# Shaping a minibinder against a Pseudoalteromonas carrier domain

The binder covered a mostly helical surface of its target, a Pseudoalteromonas phosphopantetheine attachment site domain, where exposed hydrophobic side chains lay beside several acidic ones. The 70-residue minibinder met this surface with a helix and the strands next to it. All structures and binding effects described here came from computation, not experiment.

Target sequence: MFIDNLRKYIVDSYLDGQSDMLSNDTQLLALNIVDSASIFDLVDFIKEQTGVIVSMMEINPINFSSINEVNALVCRLQEKGA

Starting binder sequence: SPSVTFNADGSVTLTYVPGGGVQVFVINPPYISDDEDEDEKERKRRKYRKRVERQIRAFLRNVREFEASQ

Folding the sequences together gives this model.
């Protein structure tokens, strides 16, 4: 599942493998778990995992604020491509 | 036009101005305590340099692809 792979990617990349404090609603940007330039790593991860292309117009603090928001973005873009 | 600014504090600012607004992204250096040994400090610095390179490349590629789609 993409959301499970995304959670693991964030834990491994930004939390040193420590998953205890991460939920799907955890505020990634507001808590500085990821900095704003790390959004481009996430965009690459999305493309690699799902084939979805996230345009610059969709790169904003709301869409990348949590795991749930990133997953919702991917689902919306997959529906548009269908 | 995209730009990359290397700041005095070691951070990197990525700026994109697509004609109607400004998008700004920041790469922040890791915290390095004076109490850490020199090998650990250098490991953090090397890891940060690699992250800066990767994130600059990803930023510029995304801008390039977006402009090609306009």
């Amino acid at each position: 599942m993409f959301i499970d792979n995304l959670r693991k990617y964030i834990v491994d990349s930004y939390l040193d493998g420590q998953s205890d404090m991460l939920s799907n609603d955890t505020q990634l940007l507001a808590l500085n778990i990821v900095d704003s330039a790390s959004i481009f790593d996430l965009v690459d991860f999305i493309k690699e995992q799902t084939g979805v292309i996230v345009s610059m117009m969709e790169i904003n603090p709301i869409n990348f604020s949590s795991i749930n928001e990133v997953n919702a973005l991917v689902c919306r873009l997959q529906e548009k491509g269908a | 036009s995209p730009s990359v600014t290397f700041n005095a504090d070691g951070s990197v600012t990525l700026t994109y101005v697509p004609g109607g607004g400004v998008q700004v992204f920041v790469i922040n250096p890791p915290y390095i305590s004076d109490d850490e040994d020199e090998d650990e400090k250098e490991r953090k610095r090397r890891k940060y340099r690699k992250r800066v390179e990767r994130q600059i490349r990803a930023f510029l590629r995304n801008v390039r692809e977006f402009e090609a789609s306009q």

Each design was compared with the baseline, the best sequence up to that point. Mutations always refer to the binder.

## The helix over the target's Phe40 and Asp41

The first design combined L14A+R51S+N62H. Binder Leu14 had grazed the target's Ala37, Arg51 had formed a salt bridge with its Asp35, and Asn62 had rested on its Phe40. The result was a large predicted loss. No reliable binding pose emerged, and the three mutations could not be judged separately.

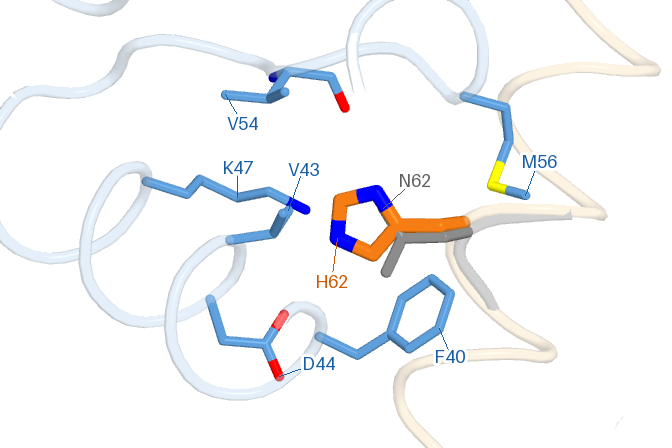
N62H laid onto the earlier design's pose near target Phe40, Val43 and Met56, with the old side chain gray, the new one orange and target residues blue. Dashes in these pictures mark polar contacts in a single prediction; the text counts only contacts that most of the models share.

N62S changed only the binder asparagine that lay against the target's Phe40. It brought a predicted gain and became the baseline. Serine kept that contact, so its smaller size may have let the helix settle more comfortably over the ring.

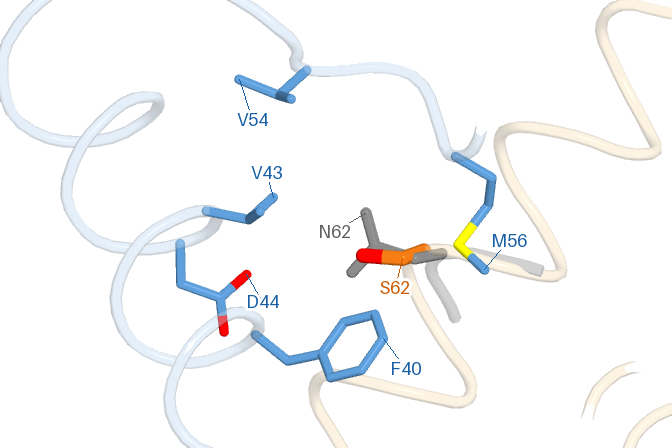
N62S beside target Phe40, Val43 and Met56.

One helical turn away, A58V replaced an alanine that also touched target Phe40. A predicted loss followed. Valine reached the target's Val43 and Asp44 too, but binder Ser62 slipped off Phe40, Glu65 lost its salt bridge to target Lys47, and Arg61 came near that like-charged lysine. The extra bulk probably displaced the helix, showing that more contacts need not mean a better fit.

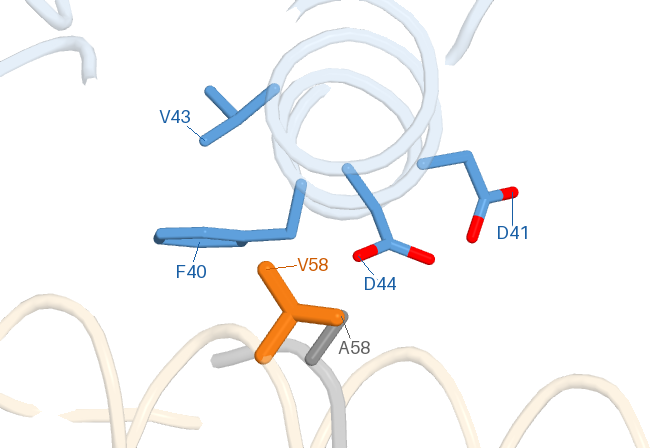
A58V among target Phe40, Asp41, Val43 and Asp44.

Binder Arg54 had formed a salt bridge with target Asp41 before R54Q, which registered a predicted loss. Glutamine still hydrogen-bonded to the aspartate, but a neutral amide was apparently a poor substitute for a charged partner.

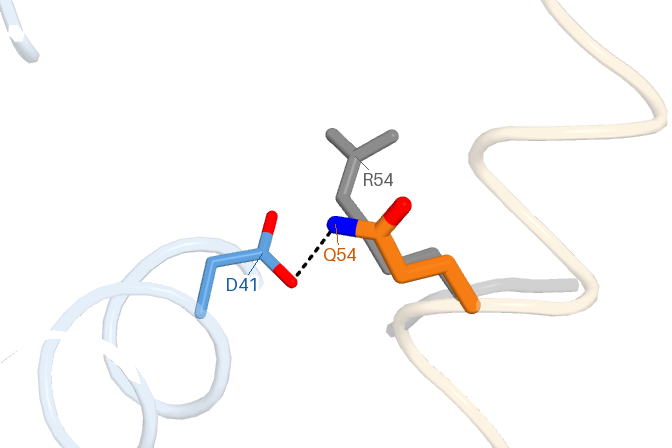
R54Q facing target Asp41.

R61A removed the binder arginine paired with target Asp44. Predicted binding was essentially unchanged, and the baseline stayed. Alanine made no lasting contact, suggesting that this bridge added little, as is common when water competes for exposed charges.

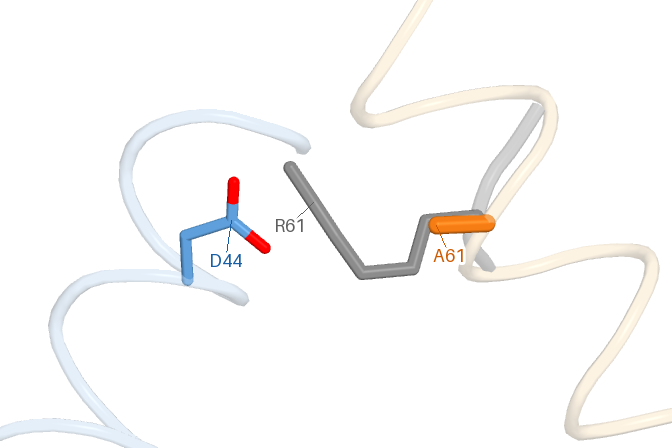
R61A opposite target Asp44.

Q55Y altered a binder glutamine that lay against the target's Ala37 and Asp41 and hydrogen-bonded to its Ser38 and Asp41. The predicted loss was large, with no dependable pose. A rigid aromatic ring probably could neither fit this space nor reproduce its hydrogen bonds.

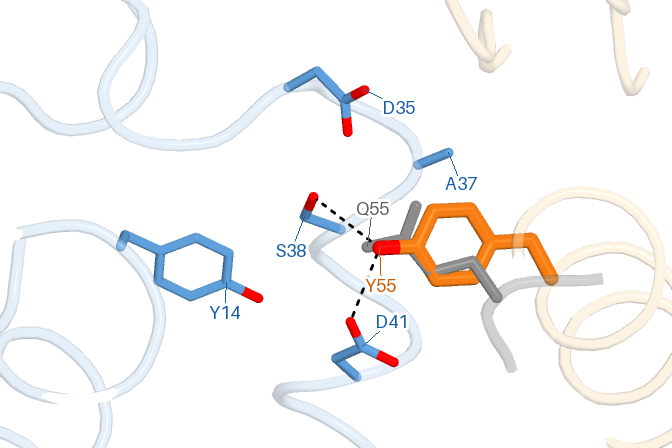
Q55Y near target Ala37, Ser38 and Asp41.

## Where the strands and helix meet the target

L14Q replaced the strand leucine that only brushed target Ala37. It produced a large predicted loss and no convincing complex. So faint a contact could hardly explain this; the leucine may instead have supported the binder's own hydrophobic core. That would also make L14A a plausible contributor to the first design's outcome.

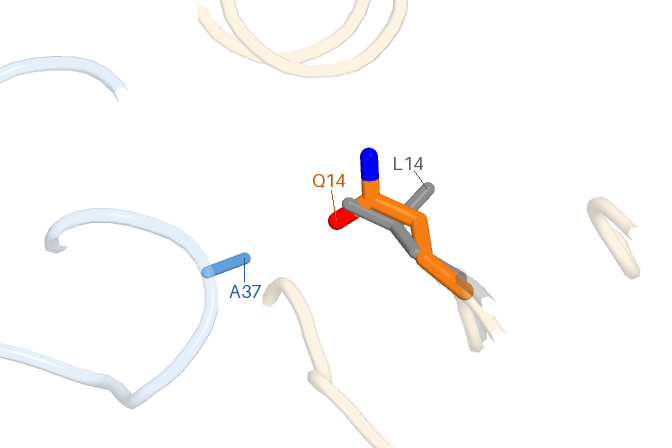
L14Q near target Ala37.

In F59N, the binder phenylalanine stacked against target Phe40 became asparagine. Here the predicted loss was severe, and the binder could not be placed reliably. A small polar group likely left a gap in the hydrophobic center of the interface.

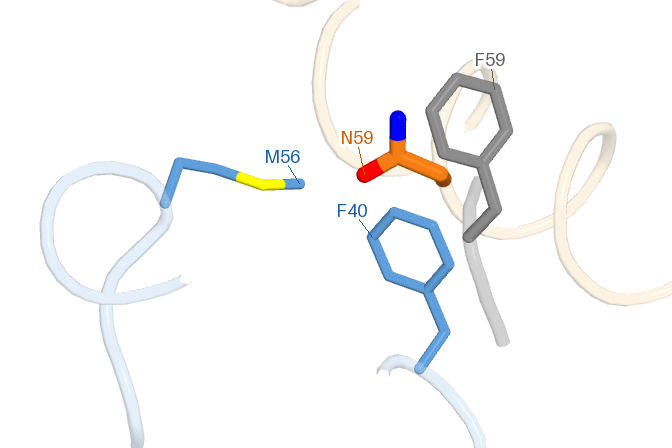
F59N beside target Phe40 and Met56.

I27V+N28M+E65M changed binder residues that had, respectively, touched the target's Ala37, made a backbone hydrogen bond to its Asp35, and paired with its Lys47. Together they gave a predicted loss. The first two contacts survived, while Met65 leaned on target Ile53 and binder Phe25 left target Met56. The missing salt bridge was a plausible cause, though not isolated here.

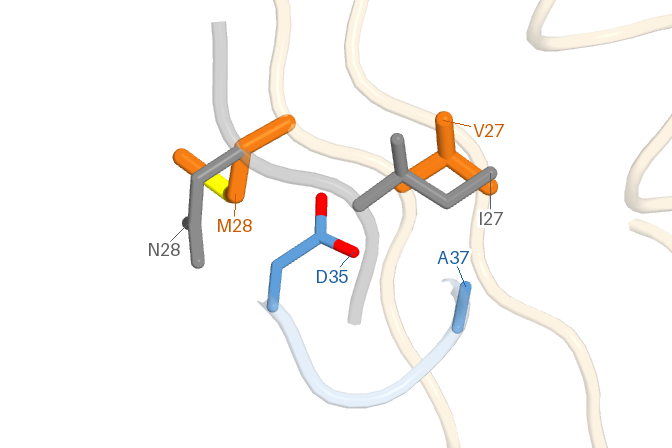
I27V+N28M next to target Asp35 and Ala37.

R54K exchanged the arginine bridging to target Asp41 for another positive residue. The outcome was a predicted loss. Lysine only skimmed the target's Tyr9 and Asp41, and binder Phe25 lost touch with target Met56. Charge alone seemed insufficient without arginine's reach and broad guanidinium group.

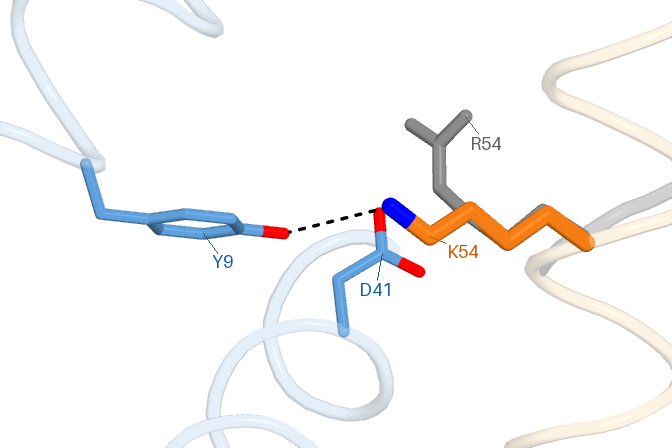
R54K near target Tyr9 and Asp41.

V26I+Q55T+F59Y involved the binder valine whose backbone bonded to target Ser36 and Ala37, the glutamine bonded to target Ser38 and Asp41, and the phenylalanine on target Phe40. The prediction showed neither gain nor loss, so none was adopted. Ile26 preserved the backbone bonds, Thr55 kept the bond to Asp41 but not Ser38, and Tyr59 stayed on Phe40. Compact polar and aromatic replacements seemed to preserve the essential chemistry, although opposing effects might have cancelled.

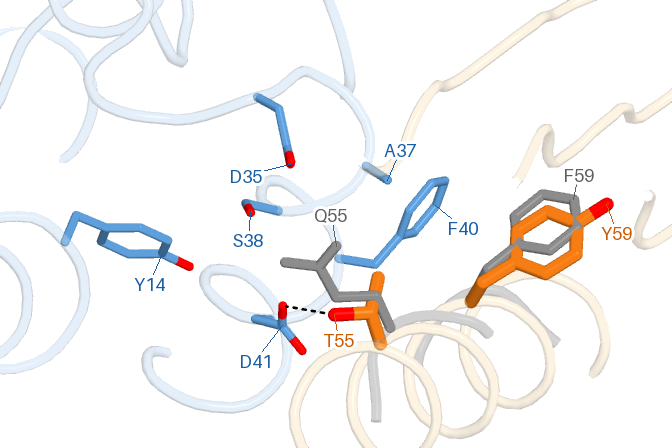
Q55T+F59Y over target Ala37, Ser38, Phe40 and Asp41.

Next came Q23F+V26E+R54K. In the baseline, binder Gln23 lightly touched target Met56 and Ile59, Val26 supplied its backbone bonds, and Arg54 paired with target Asp41. This design showed a predicted loss. Phe23 settled on Met56 and Glu26 retained the backbone bonds, but Lys54 turned to hydrogen-bond with target Tyr9. Since R54K had been unfavorable alone, it may have accounted for the result.

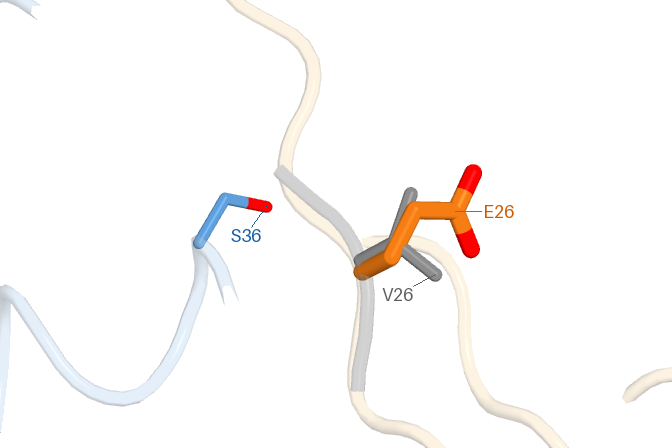
V26E beside target Ser36.

Q23M+F25Y+F59I changed the same lightly engaged glutamine and two binder phenylalanines: Phe25, nestled among the target's Ser36, Ala37, Phe40, Met56 and Ile59, and Phe59, on its Phe40. A large predicted loss left no trustworthy pose. Altering both rings may have disrupted the central packing, though no single mutation could be blamed.

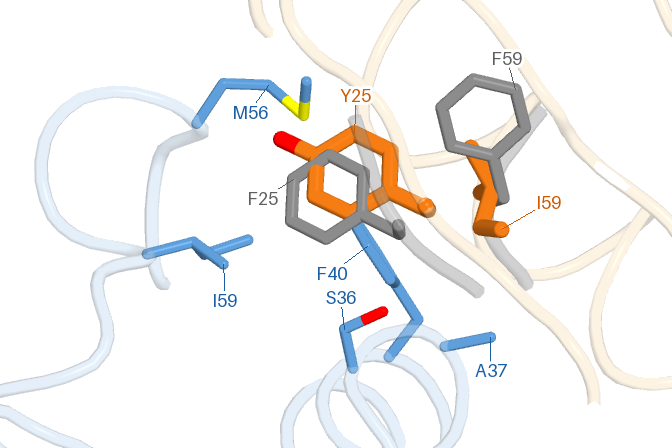
F25Y+F59I against target Ser36, Ala37, Phe40, Met56 and Ile59.

## The charged and polar contacts of the helix

Q23M+R51Y+Q55R replaced the binder's light contact with target Met56 and Ile59, its salt bridge to target Asp35, and its hydrogen-bond partner for target Ser38 and Asp41. The combination suffered a heavy predicted loss, without a credible pose. Removal of the bridge or crowding at position 55 could each have contributed.

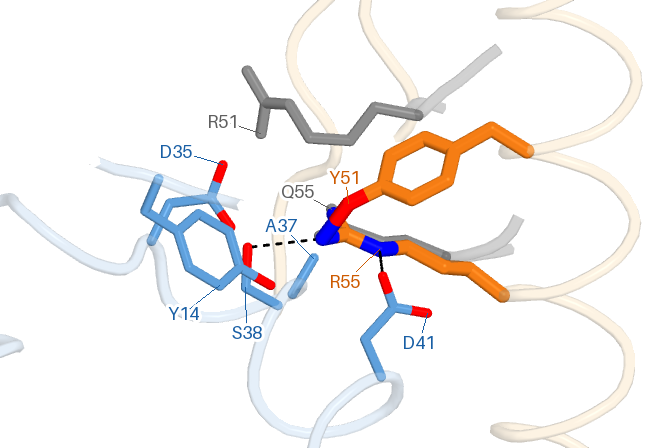
Q55R+R51Y around target Asp35, Ala37, Ser38 and Asp41.

E65A trimmed the binder glutamate paired with target Lys47 and led to a predicted loss. Alanine had no stable partner, and binder Phe25 parted from target Met56. Together with the earlier design containing E65M, this suggested that the charge pair was useful.

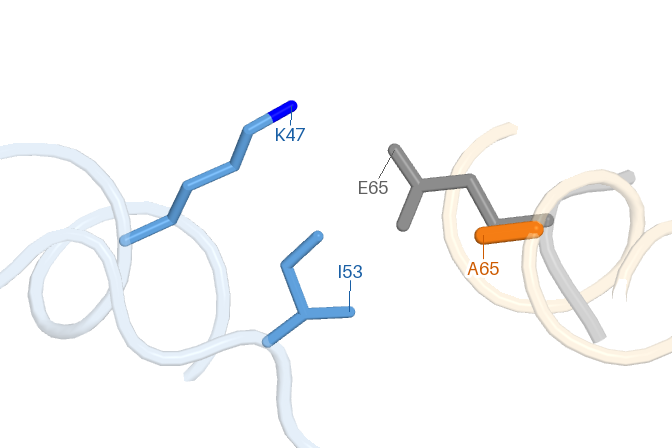
E65A near target Lys47 and Ile53.

With R54T, threonine took the place of the arginine bridging to target Asp41. This was a predicted loss. The short side chain scarcely reached the aspartate, and the contact between binder Phe25 and target Met56 disappeared. Like glutamine and lysine, threonine failed to form the bridge, the likely common cause.

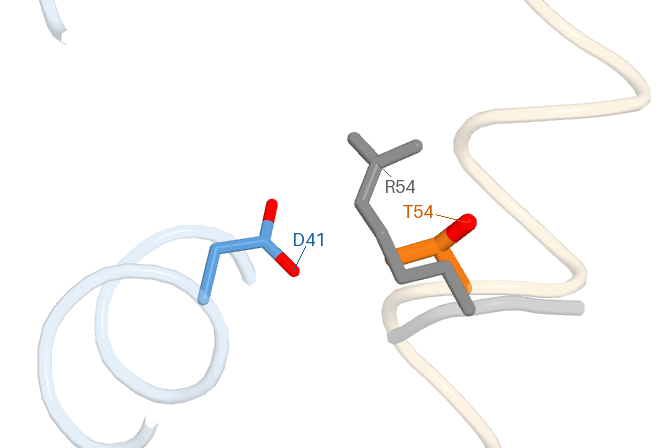
R54T opposite target Asp41.

## The strands and the target's methionines

F25Y+Q55M+V63T changed the binder ring nestled between target Ser36 and Ile59, the glutamine bonded to target Ser38 and Asp41, and a valine on target Met56. The predicted loss was substantial. Tyr25 no longer reached the target's Met56 or Ile59, Met55 packed without hydrogen bonds, and Thr63 remained on Met56. Binder Val26 also lost its backbone bond to target Ala37. The added hydroxyl may have shifted the strand, but its effect was not separated from the others.

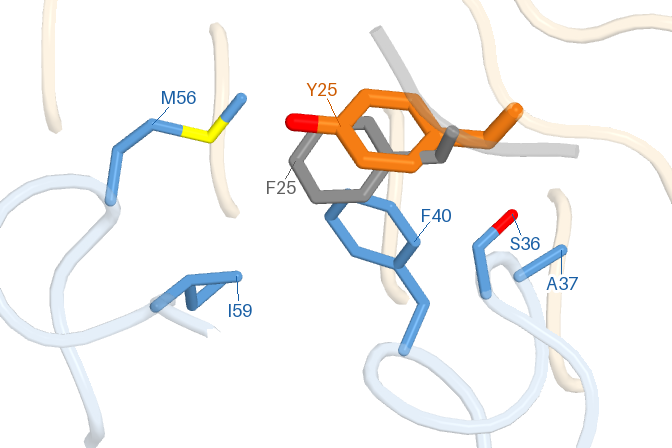
F25Y among target Ser36, Ala37, Phe40, Met56 and Ile59.

G19N+G21Q+V24T altered three binder loop and strand residues that had no persistent target contact. The design delivered a predicted gain and became the new baseline. The replacements made no steady contacts either, and binder Val63 left target Met56, so the interface did not explain the result. Replacing flexible glycines may have steadied the binder's hairpin.

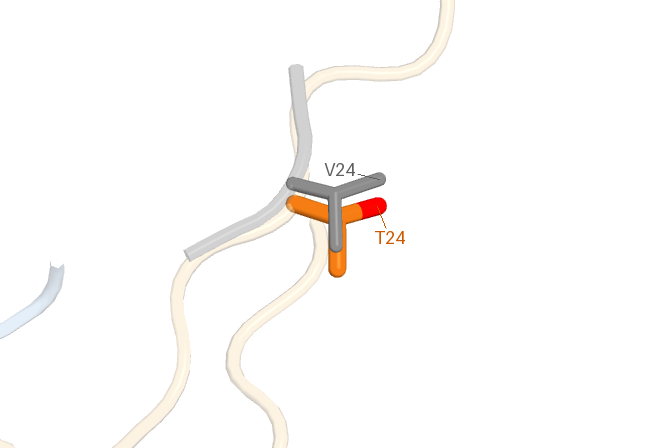
V24T, with no target residue close enough to be drawn.

P18L replaced a binder proline at the end of a strand, also without a steady target partner. A predicted gain resulted, and the mutation was kept. Leucine packed against target Met57, while binder Val63 regained target Met56. The new side chain probably extended the hydrophobic cover over the methionine pair.

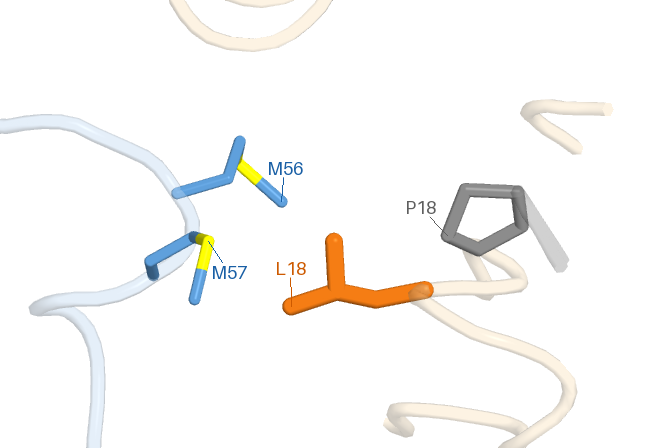
P18L beside target Met56 and Met57.

## The interface as a whole

The best design carried P18L+G19N+G21Q+V24T+N62S. It had a confidently modelled interface and showed a large predicted gain over the start.

Final binder sequence: SPSVTFNADGSVTLTYVLNGQVQTFVINPPYISDDEDEDEKERKRRKYRKRVERQIRAFLRSVREFEASQ

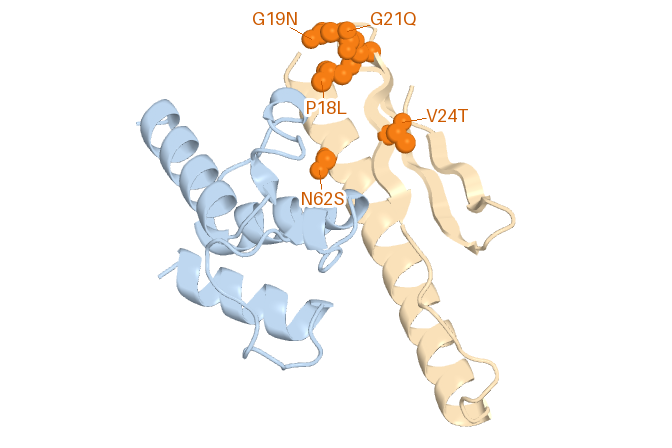
The final complex, with the target pale blue, the binder pale orange and side chains that differ from the start as orange spheres.

The predictions favored a hydrophobic center: binder Phe25 and an aromatic residue at 59 against target Phe40, with binder Tyr16, Leu18, Val63 and Phe66 covering target Met56 and Met57. Small side chains suited binder positions 58 and 62, and the backbone at 26 bonded to target Ser36 and Ala37 with several different side chains.

Around that center, they favored binder Arg54 for target Asp41, Glu65 for target Lys47, and a modestly sized hydrogen-bonding residue at 55. Binder Arg61 appeared dispensable, while Arg51 and Phe25 were never changed alone, leaving their individual worth less certain. The predictions argued against bulk at 55 or 58, a small polar residue at 59, and replacing Leu14 with a polar residue, however little of the target it touched.